The target was an MD-2-related lipid-recognition domain-containing protein from ticks (Ixodoidea), possibly a single domain of it. Its site was a largely nonpolar, proline-rich stretch of strand and the neighbouring loops, addressed by a helical minibinder of 74 residues.

Target sequence: MESRCQLLLAALMLSTVACAVGDWPRCASPDGTIVSFHVDGCKEPDICVLKKGTEANVTIVFKSNVASNGVTVKVHGLIHKVPLPFPLPQSDACQCGVACPIKAGASYTYRGSFPVRPSYPSLSLDVKWELLDDNGNDLTCQLIPIQIES

Starting binder: NKIKFTKDELKAIVSFRKEVFENRDKYSFEEILDILRVIFSFMSEENKEKFRKKFEEYSKEDEFLEEFYKEVFQ

Folding the sequences together gives this model.
């Protein structure tokens, strides 16, 4: 009787502790709201598996709360929680489908790529993908769990 | 013997110094190696070699640095 109760409690705890079904976590973005975030070949909440020597395409639809003349892209990899800036081929989001200057209350679509260089090590990390306004404040902030593979 | 890093390389090196080196007691040896391998994966082969040569020179006087050299560049 006690062992069956313990098994039920363990099953309930595993069910409640199992990875919650849902979205990838978002970070603070005081100056805008993500409408949708997509990485080609990846599905929330799964780990996004990326192959070396390929590019991952990222699409962000967002609504701005502010006017801004420019929009900057910054990407950091969190390696053992240490933020390392990852190089992008284009850090100016105005050249990535965002019609700058942006206006308060309007929605925009950003389309960028994340090149996975052959030199990158095979590891798991969280990638932080930010779009920033002229004041350096976040319009969007998304965390993406990534596994880099050969 | 000055190394001219790209803007992206400099950002990674500055992040490493600030977040890791100045707080190195918070990290294991293996964690530091993982971070360095990522940083070096951003660097050109020319800049990696220049950095390796300078690091090799300094590592001769320190057993800890010598062990890092073997693990990172060998």
């Amino acid at each position: 009787m006690e062992s069956r109760c313990q098994l039920l409690l363990a099953a309930l705890m595993l069910s409640t502790v199992a990875c919650a079904v849902g979205d990838w976590p978002r970070c603070a973005s005081p100056d805008g709201t993500i409408v949708s975030f997509h990485v080609d070949g990846c599905k929330e909440p799964d780990i996004c598996v990326l192959k070396k020597g390929t590019e991952a395409n990222v699409t962000i639809v967002f609504k701005s709360n502010v006017a801004s003349n420019g929009v900057t892209v910054k990407v950091h990899g969190l390696i053992h929680k240490v933020p390392l800036p990852f190089p992008l081929p284009q850090s100016d989001a105005c050249q990535c489908g965002v019609a700058c200057p942006i206006k308060a209350g309007a929605s925009y679509t950003y389309r960028g790529s994340f090149p996975v260089r052959p030199s990158y090590p095979s590891l798991s990390l969280d990638v932080k993908w930010e779009l920033l306004d002229d004041n350096g404040n976040d319009l969007t902030c998304q965390l993406i769990p990534i596994q880099i593979e050969s | 013997n000055k190394i001219k890093f790209t803007k992206d390389e400099l950002k990674a090196i500055v992040s490493f110094r600030k977040e890791v080196f100045e707080n190195r007691d918070k990290y294991s040896f293996e964690e530091i190696l993982d971070i360095l391998r990522v940083i070096f994966s951003f660097m050109s082969e020319e800049n990696k070699e220049k950095f390796r040569k300078k690091f090799e020179e300094y590592s001769k006087e320190d057993e800890f640095l010598e062990e890092f050299y073997k693990e990172v560049f060998q």

All structures and binding outcomes described here were computed, and none was measured.

At the start, binder helix 1 lay against target V82, P83, P85 and P87. Helix 2 ran from target H80, across I79, L84 and F86, to the loop bearing R117, S119, Y120 and P121. Each step made one change to the incumbent, the best design so far, and was judged against it.

In step 1, modelling suggested that the binder gained affinity upon K11E. In helix 1, K11 had rested against target P85; E11 kept this contact and added a hydrogen bond to target H76. A carboxylate can accept a hydrogen bond from histidine, which plausibly explained the gain. Binder D8 and A12 also met P85, and S15 bonded to the backbone of target P83, although binder F42 left target F86 and Y120. The change was carried forward.

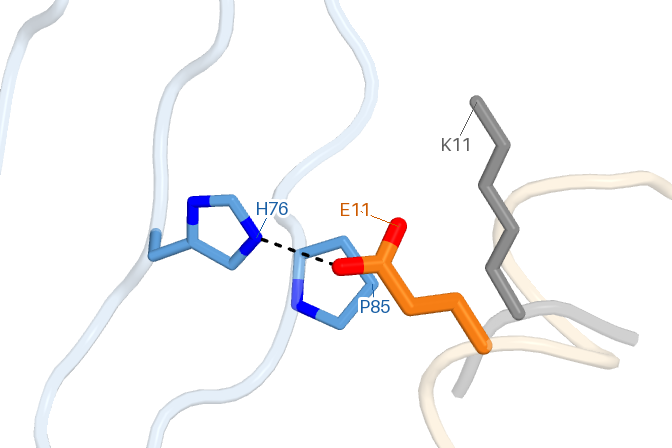
K11E, with the old side chain in gray, the new one in orange, and target H76 and P85 in blue. Each close-up shows one of several predicted models, with close polar atoms joined by dashes; the discussion ignores those that don't recur across predictions.

In step 2, S15T was a likely improvement in predicted binding and was kept. This helix 1 position lost its hydrogen bond to the backbone of target P83, and T15 only grazed V82, P83 and L84. Binder E19 and I35 also lost contact with target V82 and H80, respectively, so the contacts did not explain the gain.

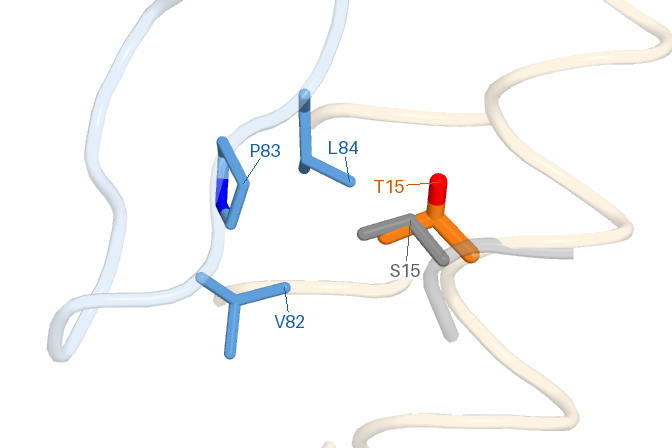
S15T beside target V82, P83 and L84.

In step 3, the F42L variant, modelled in complex with the target, was seemingly a stronger binder and became the incumbent. In helix 2, F42 had touched target P87, whereas L42 lay against F86 and Y120, its backbone still bonded to R117. The backbone of binder S41 also bonded to R117, while D8 and I35 left target P87 and L84, respectively. The smaller aliphatic side chain may have fitted better against the two aromatic rings.

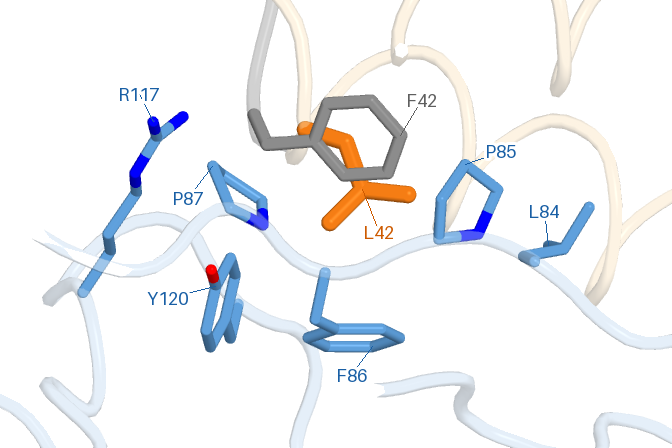
F42L among target F86, P87, R117 and Y120.

In step 4, as a variant of the incumbent, Y27F was predicted to be about equally effective and was not adopted. Either ring at this loop position leaned on target V82, suggesting that the hydroxyl contributed little.

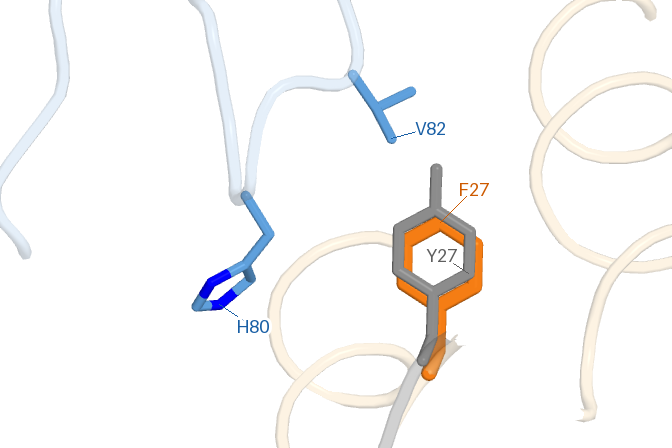
Y27F near target H80 and V82.

In step 5, the L65I mutant looked like a step backward in the model and was discarded. Neither residue at this helix 4 position made lasting contact with the target. The interface thus offered no explanation, although β-branched isoleucine may have suited the binder's own fold less well.

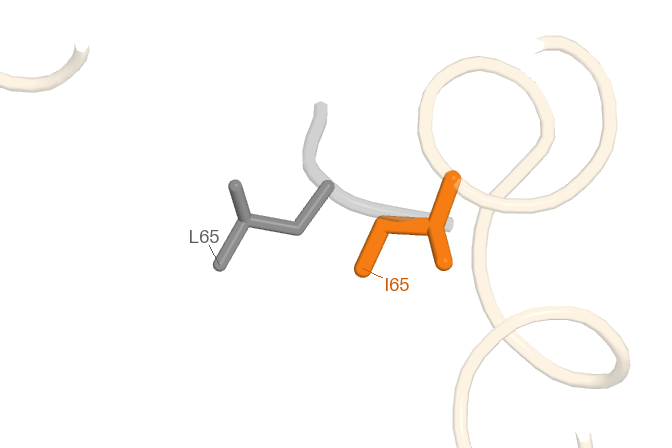
L65I, with no target residue close enough to be drawn.

In step 6, L42R was predicted to reduce affinity sharply and was rejected. R42 retained the contacts of leucine, added packing against target P87, and formed hydrogen bonds to Y120 and the P87 backbone. However, it placed a positive charge near target R117, and binder S41 lost its backbone bond to that residue. Repulsion probably outweighed the added contacts.

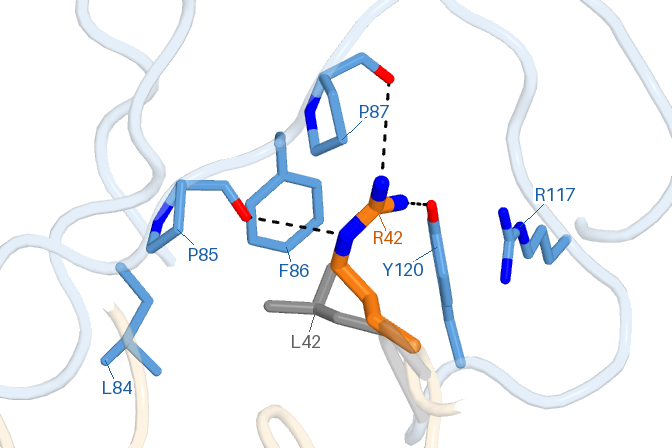
L42R among target F86, P87, R117 and Y120.

In step 7, modelling indicated that the binder lost affinity upon V20L, so valine stayed. V20, in helix 1, had packed against target V82, but the longer leucine found no stable partner on the target. Binder E19 met V82 instead, apparently without compensating for the lost nonpolar fit.

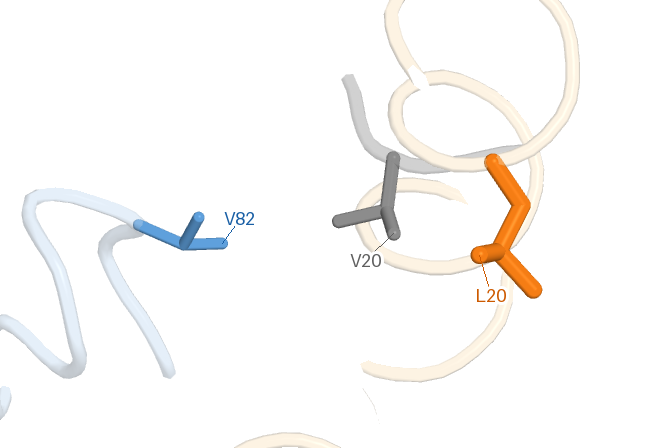
V20L near target V82.

In step 8, L42Y was a likely setback for predicted binding and was dropped. Y42 kept the contact with target Y120, touched P85 and P87, and hydrogen-bonded to the P85 backbone. It gave up target F86, and the backbones of binder residues 41 and 42 both lost their bonds to R117. Like phenylalanine, tyrosine may have been too bulky to sit as leucine did.

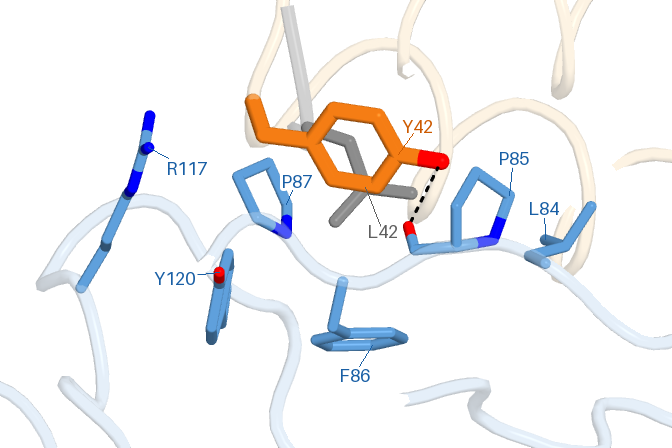
L42Y among target P85, F86, P87, R117 and Y120.

In step 9, the modelled V14K variant was seemingly no different as a binder, and the incumbent stood. Neither side chain at this helix 1 position engaged the target consistently, which probably explained why a new charge was tolerated.

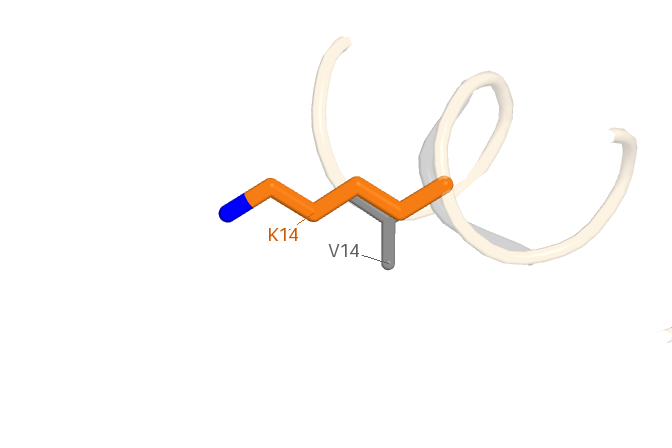
V14K, with no target residue near enough to be shown.

In step 10, E31L was computed to be a much weaker binder than the incumbent and was rejected. Both residues at this helix 2 position lay against target H80. With leucine, however, binder D34 lost its hydrogen bond and packing with H80, and I35 left target V82. New contacts from binder T15 to target P83 and from L42 to P87 evidently did not offset this. Glutamate may have helped to hold a polar arrangement around the histidine.

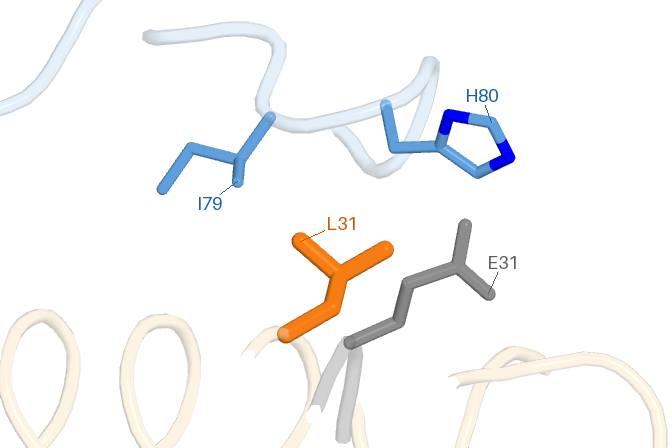
E31L beside target I79 and H80.

In step 11, the E31N mutant looked neutral in the model and was not retained. N31 packed against target H80, as glutamate had, and added a hydrogen bond to it, while binder D34 kept its contacts. A negative charge therefore seemed dispensable at position 31.

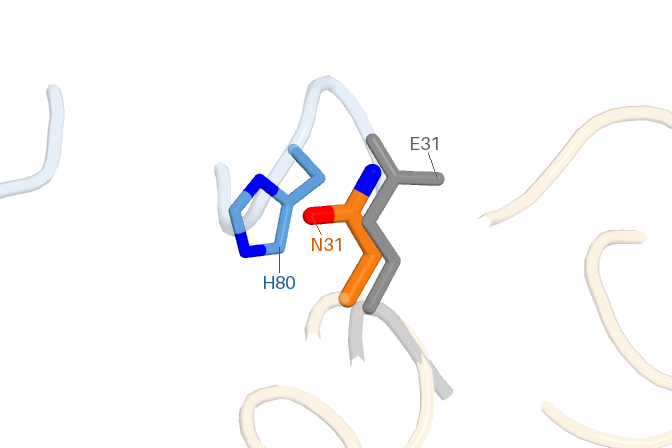
E31N beside target H80.

In step 12, Y27T was predicted to lower affinity greatly and was discarded. Tyrosine had reached from the binder loop to target V82, whereas threonine made no persistent target contact. Given the tolerance of phenylalanine, the position appeared to need the reach and nonpolar surface of a ring.

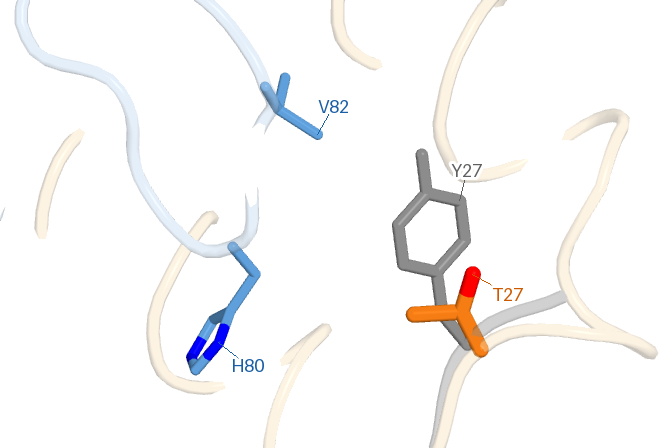
Y27T near target H80 and V82.

In step 13, modelling suggested a loss of affinity upon T15E, and threonine was retained. E15 packed against target P83, which T15 had only brushed, so closer contact did not account for the result. Placing a carboxylate against this nonpolar strand may have carried a desolvation cost.

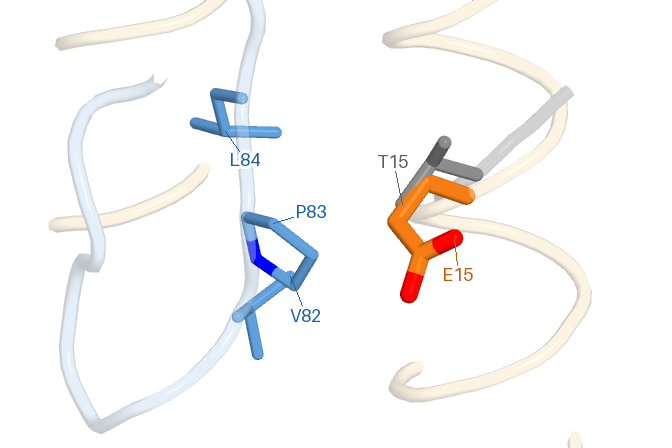
T15E beside target V82, P83 and L84.

In step 14, E31T was a large predicted setback and was rejected. T31 still touched target H80, but binder D34 no longer packed against it, and Y27 parted from target V82. Polarity alone was apparently insufficient. Both threonine and leucine disturbed D34, whereas glutamate and asparagine did not, suggesting that position 31 mattered partly through this neighbour.

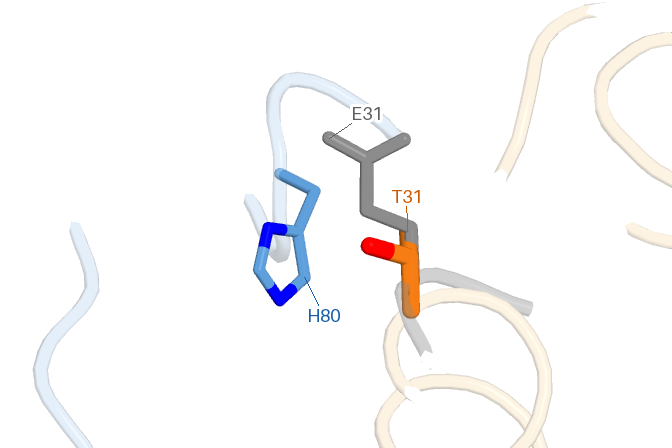
E31T beside target H80.

In step 15, the F68M variant seemed a stronger binder in the modelled complex and became the incumbent. Neither residue at this helix 4 position held a contact with the target, and binder S41 lost its backbone bond to target S119. The contacts left the gain unexplained; altered packing within the binder was one possibility.

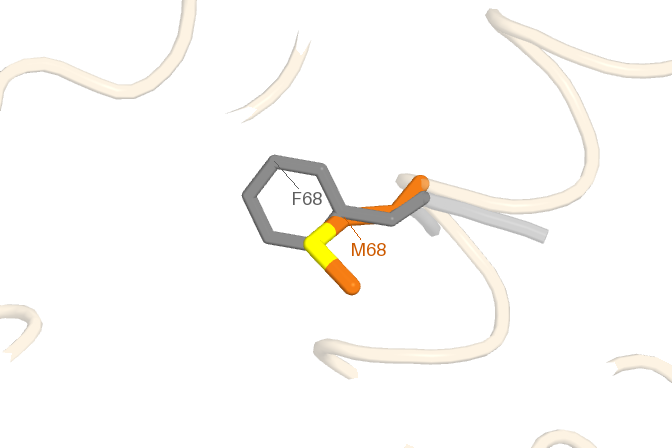
F68M, with no target residue close enough to be drawn.

In step 16, D8L was predicted to bind about as well as the incumbent and was not adopted. In helix 1, D8 had touched target P85, and L8 extended this to F86 and P87. The wider nonpolar contact brought no evident benefit.

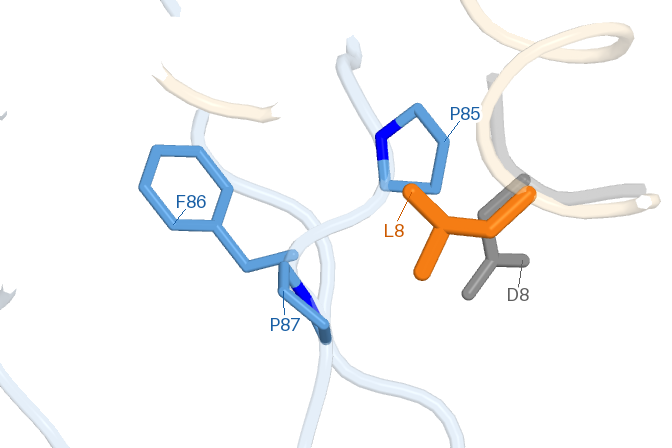
D8L beside target P85, F86 and P87.

The best design overall carried K11E, S15T, F42L and F68M. It was predicted to bind far better than the starting design, and its interface was modelled with confidence.

Final binder: NKIKFTKDELEAIVTFRKEVFENRDKYSFEEILDILRVIFSLMSEENKEKFRKKFEEYSKEDEFLEEMYKEVFQ

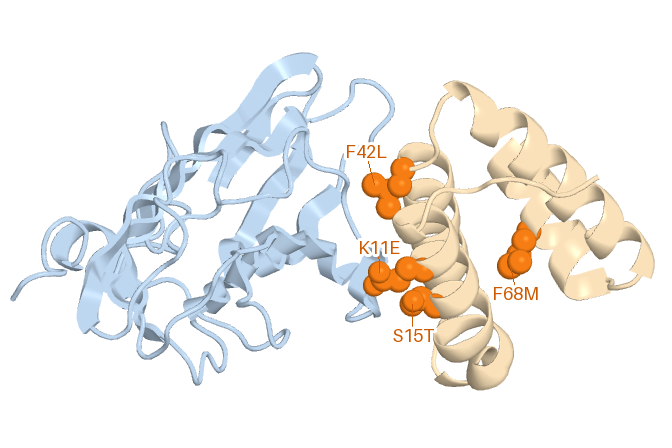
The whole final complex, with the target in pale blue, the binder in pale orange, and side chains that differ from the start as orange spheres.

Taken together, the predictions favored a nonpolar centre flanked by polar contacts. Binder I35, V38 and I39, which were never varied, together covered target I79, V82, L84, F86 and P121. Leucine was preferred at binder position 42, against target F86 and Y120, while valine at 20 and an aromatic ring at 27 served target V82. Threonine was the best residue tried at binder position 15. The target histidines favored polar partners: glutamate at binder position 11 for H76, and glutamate or asparagine at 31, alongside D34, for H80. In the final model, the backbone of binder residues 41 to 43 also bonded to target R117, and binder K48 to target S119. Away from the interface, the binder fared better with leucine at 65 and methionine at 68.

The predictions argued most strongly against arginine at binder position 42, near target R117, against leucine or threonine at 31, and against threonine at 27. They also disfavored aromatic residues at 42, leucine at 20, glutamate at 15 and isoleucine at 65. Added contacts alone were a poor guide to predicted affinity, which seemed to depend more on side-chain fit, compatible charge and the preservation of neighbouring interactions.